The binder covered a patch of short helices and loops on BamE, an outer membrane protein assembly factor, here from Alteromonadales. On this surface, nonpolar side chains lay among acidic and basic ones. All structures and outcomes below came from computational prediction and may not reflect real binding.

Target sequence: MKSLILFFPILLAGCDKQVLPSGSYELNFVSSVWKKSESAKWREGEDSVRQQMLGSLINENLAGKSREQIINLLGSPSTKMDPDGEGPSLSYPTGPQRESYFAVDYEWLIIQFDSKNNYKSYYLASD

Starting nanobody (VHH): DVQLVESGGGLVQPGGSLRLSCAASESIASIRMIAWYRQGPGEQRELVAVIILNGLPFYADSVKGRFTISRDNAKNMVYLLMSNLRPEDTAVYYCNRGNDDPWGQGTQVTVSS

A model of the two together, with the target as the first chain:
Amino acid sequence: MKSLILFFPILLAGCDKQVLPSGSYELNFVSSVWKKSESAKWREGEDSVRQQMLGSLINENLAGKSREQIINLLGSPSTKMDPDGEGPSLSYPTGPQRESYFAVDYEWLIIQFDSKNNYKSYYLASD
Amino acid sequence: DVQLVESGGGLVQPGGSLRLSCAASESIASIRMIAWYRQGPGEQRELVAVIILNGLPFYADSVKGRFTISRDNAKNMVYLLMSNLRPEDTAVYYCNRGNDDPWGQGTQVTVSS
Repeated sequence: MKSLILFFPILLAGCDKQVLPSGSYELNFVSSVWKKSESAKWREGEDSVRQQMLGSLINENLAGKSREQIINLLGSPSTKMDPDGEGPSLSYPTGPQRESYFAVDYEWLIIQFDSKNNYKSYYLASD
Repeated sequence: DVQLVESGGGLVQPGGSLRLSCAASESIASIRMIAWYRQGPGEQRELVAVIILNGLPFYADSVKGRFTISRDNAKNMVYLLMSNLRPEDTAVYYCNRGNDDPWGQGTQVTVSS
């Protein structure tokens, strides 16, 4: 019983870990903290609370969850990053764009789902 | 390998106050998140309060305004000051970093007339 494992953990390779900005691994994810409005707010000298939780959230808290479970975990998604209406993906503001000098742009977590409405992948976007 | 040990629980009257302590085996200066959880009889464990970064607190709605979380880096302690206690605050209280660390023994708080 061997090798054909080759197909499997590997297929899980479809759930790629993107390289997140270096400040994304500073806090363990805590759902109730994530849900507080101040968690996405600008902070002098460091990333927002949501931005600091991203590594823990993405690496340890999304796999195997349905769209509804993720909404329960992260709260109501924003509609600002879905101008054409509700798609299958979810959008959450995480904080000011990390390389923006005046923070006029915002960073967003976009979560994508497979055809069965289970977590598939994520990416970060700016507005 | 930081271990967190809870203490300070006890029996208290409704409306009373109690301070729980979370003692760390190592310096907490580098620990960016410590949380208090509680588990009542027959209930699931629930988050009560979190202190993150240099002292930014977060509270569950059920305890906001009554409980205060704080940290003292010099003593390697995190505290939960509980005021205006109610019977529904009766639970075993645990402190944890909000990760996969094993839970400690906890400290029992009983609010009863």

Residues are numbered sequentially along each chain, without an antibody numbering scheme. Each step made mutations in the parent, the best binder up to that point, and compared the variant with it.

The first step was R32N in CDR1. The arginine had lain against target E26, formed salt bridges with target E26 and E46, and hydrogen-bonded to target Q52. Set against the parent, the variant was predicted to bind far more weakly. It had no reliable placement on BamE. Asparagine is short and neutral, so it probably could not replace a long cation reaching between two carboxylates.

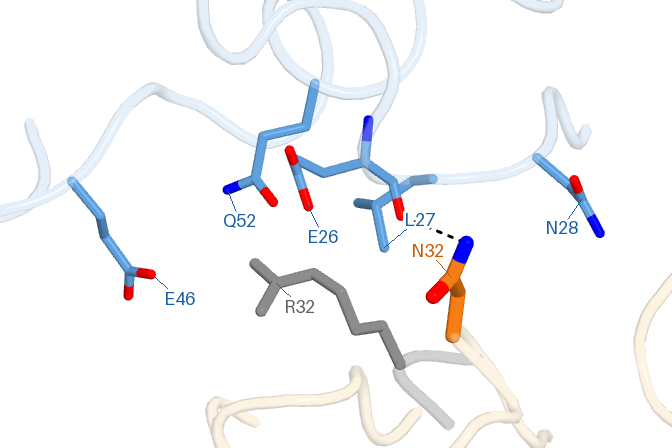
R32N with target E26, L27, E46 and Q52, showing the old side chain in gray, the new one in orange and target residues in blue. Only one of the repeated predictions is pictured each time, with dashes for its possible hydrogen bonds; a bond that most other predictions lack is treated as absent in the text.

R32L+G98F replaced the same salt-bridging arginine, along with a CDR3 glycine that only brushed target N28 and F29. Introducing the pair brought a steep decline in predicted binding. No dependable binding mode emerged. Leucine cannot form salt bridges, and a phenyl ring needs much more room than glycine, so either mutation could have been responsible.

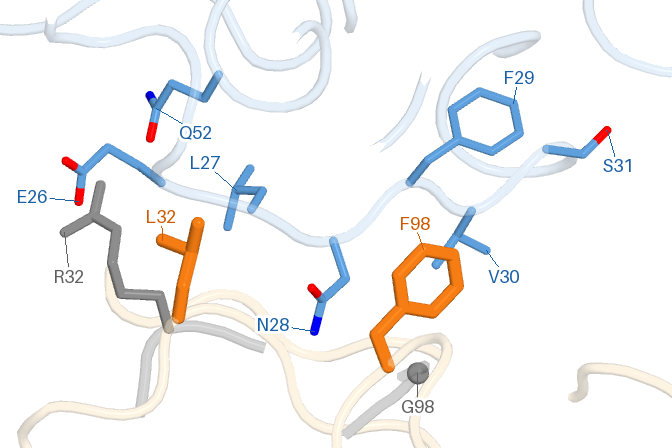
R32L+G98F with target E26, N28, F29 and Q52.

L56T altered a CDR2 leucine that lightly touched target R43 and V49. The computed effect on binding was strongly detrimental. The model could not place the variant with confidence. A hydroxyl may have been unwelcome near the target's valine, but such slight original contacts did not explain so large a loss.

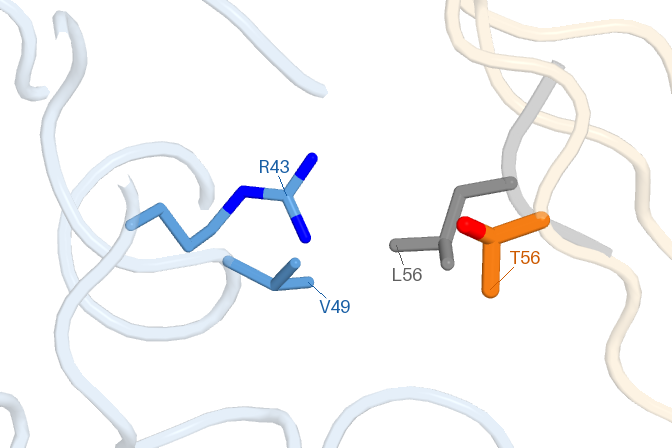
L56T with target R43 and V49.

L56F+D100E changed that lightly engaged leucine again, together with a CDR3 aspartate that had no consistent contact with BamE. Modelled in complex with the target, the variant seemed a stronger binder, and it became the parent. F56 rested against target E38 and V49, E100 grazed target N28, and binder N54 gained a hydrogen bond to target E46. Meanwhile, binder M33 lost contact with target L27, and binder F58 with target E38. The larger ring may have filled space that leucine left open, although the two mutations could not be credited separately.

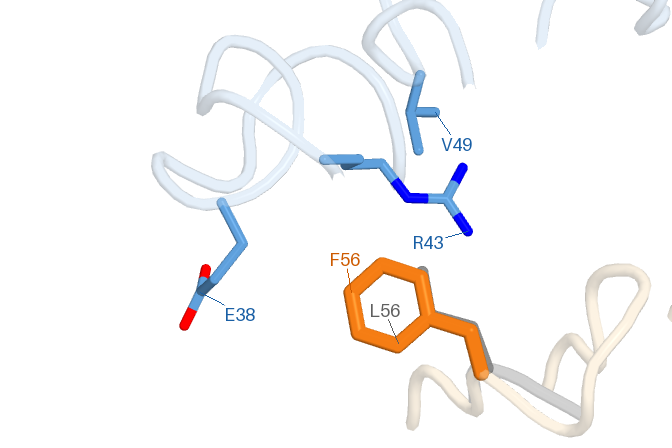
L56F with target E38, R43 and V49.

Next came R97K in CDR3, where the arginine had made a backbone hydrogen bond to target N28. Checked in silico, it looked like a downgrade. K97 only skimmed N28, and although binder E100 picked up a hydrogen bond to that residue, binder N54 lost its bond to target E46. Keeping the charge was apparently not enough, perhaps because arginine's shape helped to position the loop.

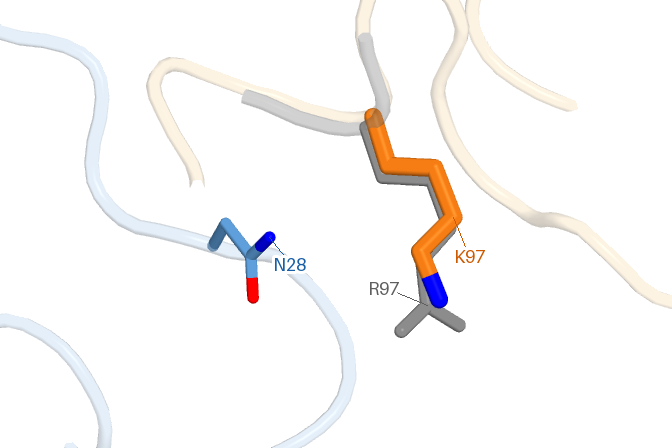
R97K with target N28.

R32Y+Y59F exchanged the arginine that engaged target E26, E46 and Q52, and removed the hydroxyl from a CDR2 tyrosine with no stable target contact. Relative to the parent, this variant was expected to bind much more weakly. Its position on the target was uncertain. Loss of the positive charge was the likelier cause, in keeping with the earlier mutations at 32, though Y59F may have contributed.

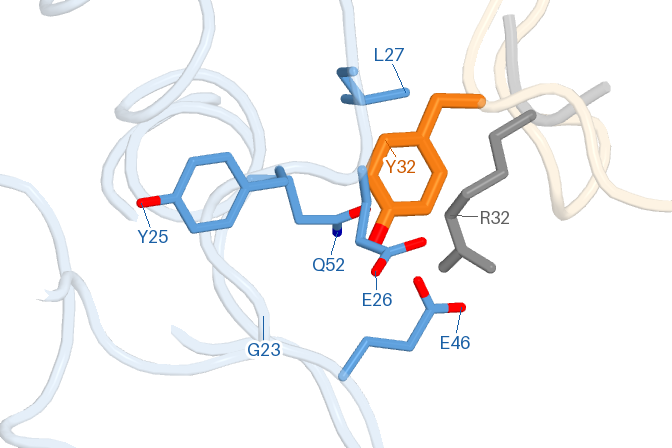
R32Y+Y59F with target E26, E46 and Q52.

F58I replaced a CDR2 ring that sat against target V33 and K36. It gave an improvement in predicted binding and was carried forward. I58 contacted target K36 and E38, binder M33 settled against target V33 and M53, and framework Y37 hydrogen-bonded to target S32. In exchange, binder M33 and R97 gave up their interactions with target N28. The smaller side chain plausibly let the nanobody seat itself better against the target's helices, a reminder that one mutation can rearrange contacts well beyond its own position.

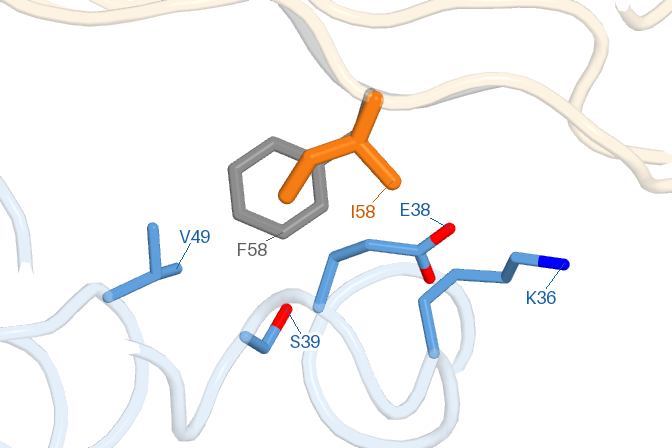
F58I with target K36, E38 and V49.

I52L moved the branch point of a CDR2 side chain that packed against target L27 and V49. Its effect on modelled binding was unfavorable. L52 kept only V49, and three hydrogen bonds disappeared: binder R32 to target Q52, binder Y37 to target S32, and a backbone bond between binder F56 and target R43. Since the two isomers are about equally hydrophobic, shape was probably what mattered.

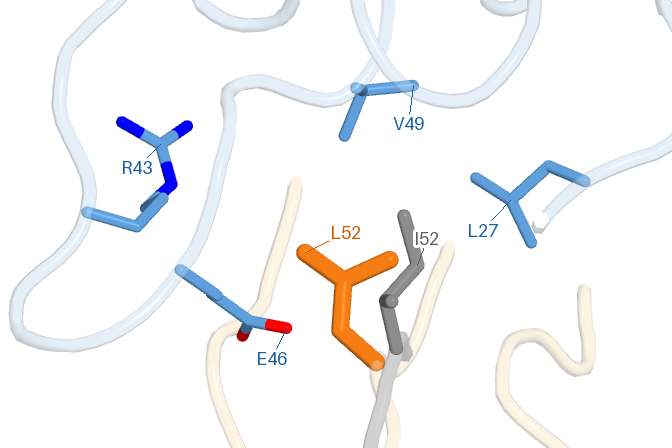
I52L with target L27 and V49.

F56E+I58H put polar groups at two CDR2 positions. F56 had made the backbone hydrogen bond to target R43, while I58 had leaned on target K36 and E38. In the modelled complex, the variant appeared to be a weaker binder. E56 formed a salt bridge with R43 and H58 lay on target V33, but the whole nanobody shifted. Binder L53 gained contact with target L27 and binder R97 recovered its bond to target N28, whereas binder M33 left target V33 and M53 and binder Y37 released target S32. The new ion pair apparently did not pay for the disturbed packing.

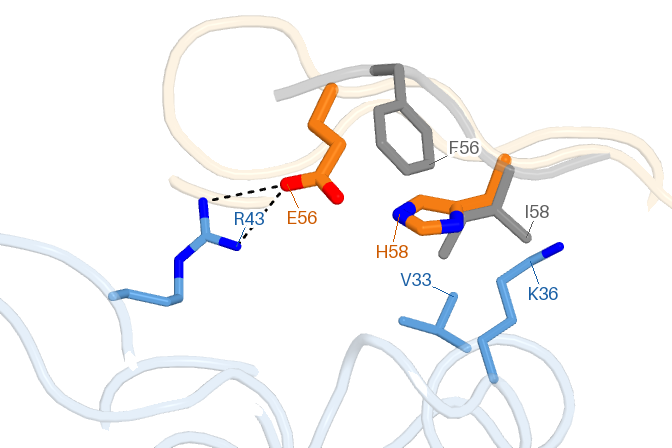
F56E+I58H with target V33, K36 and R43.

R32N was then tried in the current parent, where the arginine touched target E26 and L27, paired with target E46 and hydrogen-bonded to target Q52. The computation pointed to a major downgrade. This time the variant could be placed, with N32 touching L27 and hydrogen-bonding to the backbone of E26, but its links to E46 and Q52 were gone. Binder F56 gained contact with target V49, while binder I52 lost it and binder M33 slipped off target V33 and M53. Arginine's reach and charge seemed to steady the neighboring nonpolar contacts too.

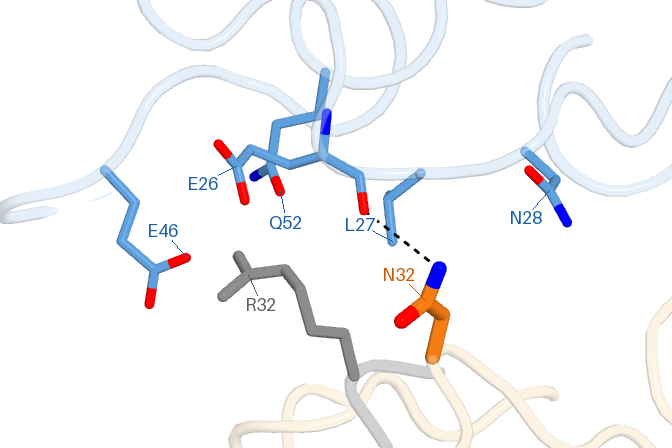
R32N with target E26, L27, E46 and Q52.

F56Q substituted a flexible amide for the ring at the position that made a backbone hydrogen bond to target R43. Compared with the parent, the variant was predicted to bind less tightly. Q56 lay against R43, but binder R32 lost its hydrogen bond to target Q52, and framework D61 lost its salt bridge with target K36. A polar side chain here may have held CDR2 less well, with consequences across the interface.

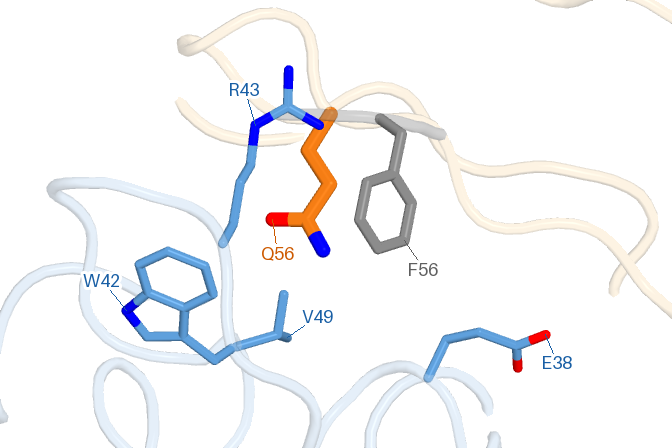
F56Q with target E38, R43 and V49.

I52M+F56I changed both the isoleucine lying on target L27 and V49 and the phenylalanine bonded through the backbone to target R43. What followed was a sharp drop in predicted binding. The model found no convincing arrangement for the complex. Unbranched methionine may have fitted poorly at 52, as leucine seemed to, but its part could not be separated from that of F56I.

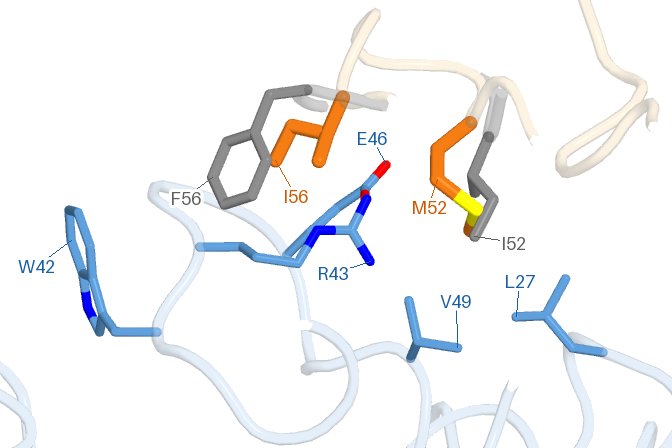
I52M+F56I with target L27, R43 and V49.

G98A added a methyl group to the CDR3 glycine, which in this parent only grazed target V30. The effect on expected binding was detrimental. A98 touched V30 just as lightly, so the contacts offered no explanation. The loop may have needed a backbone conformation that glycine adopts more easily.

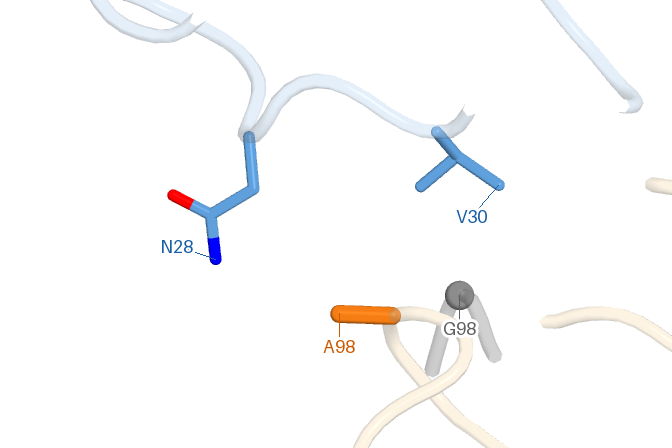
G98A with target N28 and V30.

M33E+F56G replaced the CDR1 methionine nestled against target V30, V33 and M53, and stripped the side chain from the residue hydrogen-bonded to target R43. Modelled with BamE, the variant looked a far weaker binder. No trustworthy docking position remained. Burying a carboxylate among nonpolar residues is costly, and glycine could have loosened CDR2, so both mutations were suspects.

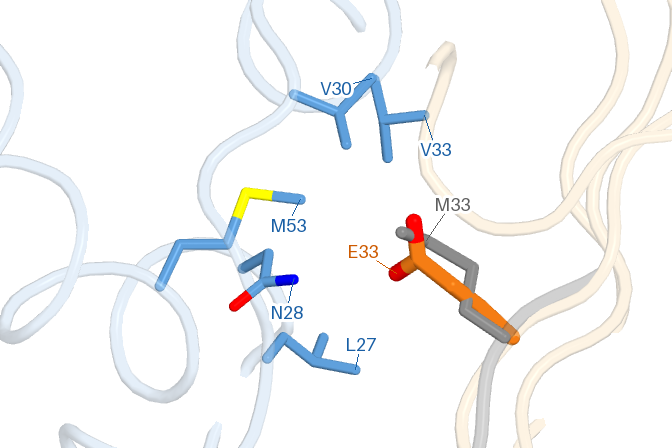
M33E with target V30, V33 and M53.

V50I lengthened by one carbon a CDR2 valine that rested on target V33. In silico, it came out as a severe downgrade. The nanobody could no longer be reliably positioned. The two valines probably met so closely that even one extra carbon could not be accommodated.

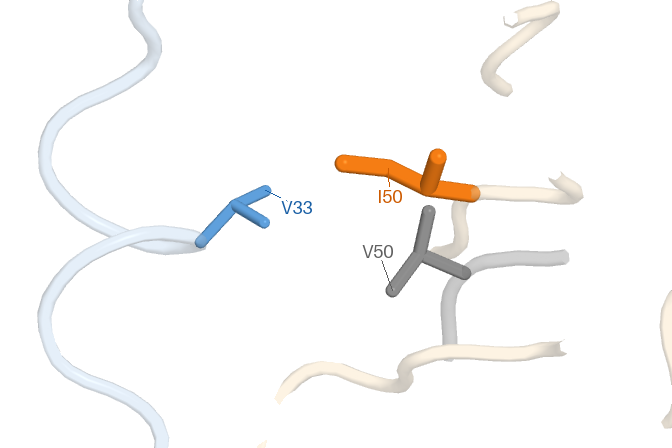
V50I with target V33.

F56V put a small, branched side chain in place of the phenylalanine that made the backbone hydrogen bond to target R43. Against the parent, the variant was predicted to bind more tightly, and it took over as parent. V56 kept that bond, while binder M33 exchanged target M53 for target L27. The ring was evidently dispensable, and a compact nonpolar residue may have supported the loop better. The contacts did not explain why valine fared so differently from similarly shaped threonine, which had been tested in an earlier parent.

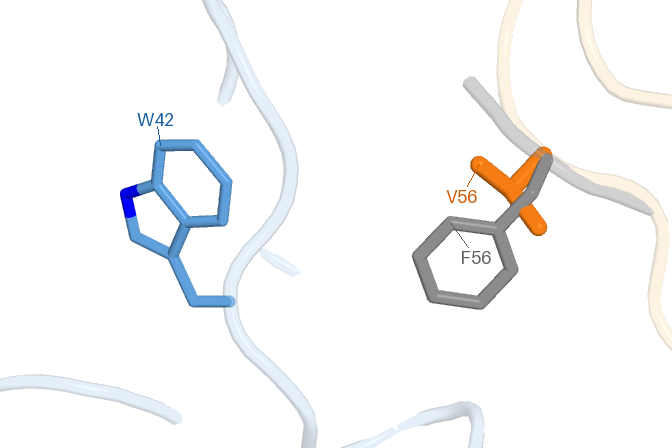
F56V with target W42.

I52L was repeated in this background, where the isoleucine still contacted target L27 and V49. Introducing it produced a large decline in computed binding. This time the model settled on no credible complex. Leucine had now fared worse in two parents, which strengthened the inference that the site needed isoleucine's particular branching.

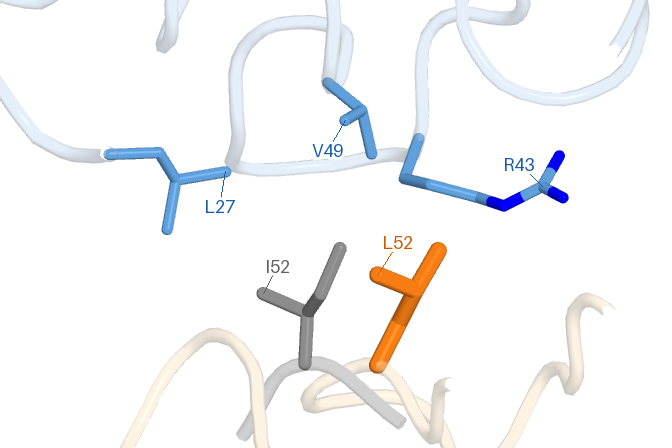
I52L with target L27, R43 and V49.

N54T changed a CDR2 asparagine that had no persistent target contact in this parent. The predicted effect on binding was unfavorable. T54 hydrogen-bonded to target E46, binder V56 packed against target R43, and binder I58 reached target V49. However, binder R32 lost its salt bridge with E46, its hydrogen bond to target Q52 and its contact with target L27. Threonine may have competed for E46, gaining one hydrogen bond at the expense of a more valuable network.

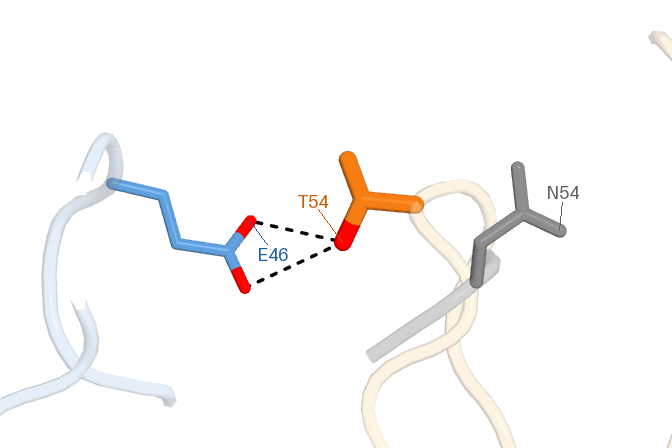
N54T with target E46.

The best design overall was the F56V variant, which differed from the start by L56V+F58I+D100E. It was predicted to bind far better than the starting nanobody, with moderate confidence in the modelled interface.

Final sequence: DVQLVESGGGLVQPGGSLRLSCAASESIASIRMIAWYRQGPGEQRELVAVIILNGVPIYADSVKGRFTISRDNAKNMVYLLMSNLRPEDTAVYYCNRGNEDPWGQGTQVTVSS

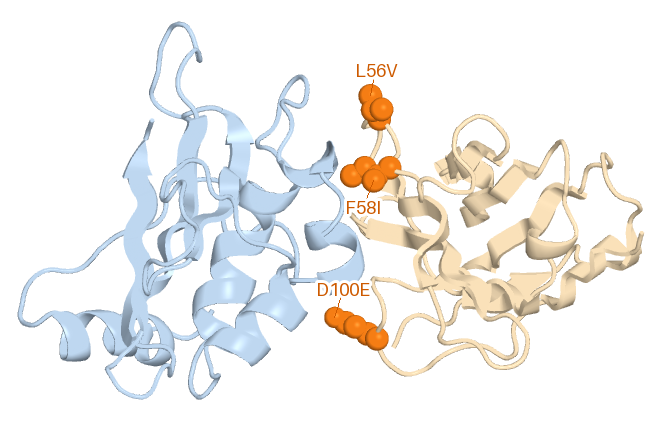
The final complex, with the target in pale blue, the binder in pale orange and the side chains that differ from the start as orange spheres.

On this face of BamE, the predictions favored a charged anchor beside a closely fitted nonpolar core. The anchor was binder R32, long enough to pair with target E26 and E46 and to hydrogen-bond to target Q52. The core used binder M33 against target L27 and V33, binder V50 against target V33, and binder I52 against target L27 and V49, with framework L47 and Y37 meeting the target's helix around S32. Compact, branched hydrophobic residues were preferred at binder 56 and 58, with valine making a backbone bond to target R43 and isoleucine lying on target K36 and E38. At the rim, binder Y59 and D61 engaged target K36, and binder K64 paired with target E38 despite sitting near the like-charged K36.

The predictions argued against removing the charge at binder position 32, enlarging 50, reshaping 52, or placing polar side chains at 56. They also favored keeping binder N54, R97 and G98, even though these made little direct contact in the end. A new hydrogen bond or salt bridge was a poor trade whenever it came at the cost of the arginine anchor or the packing beside it.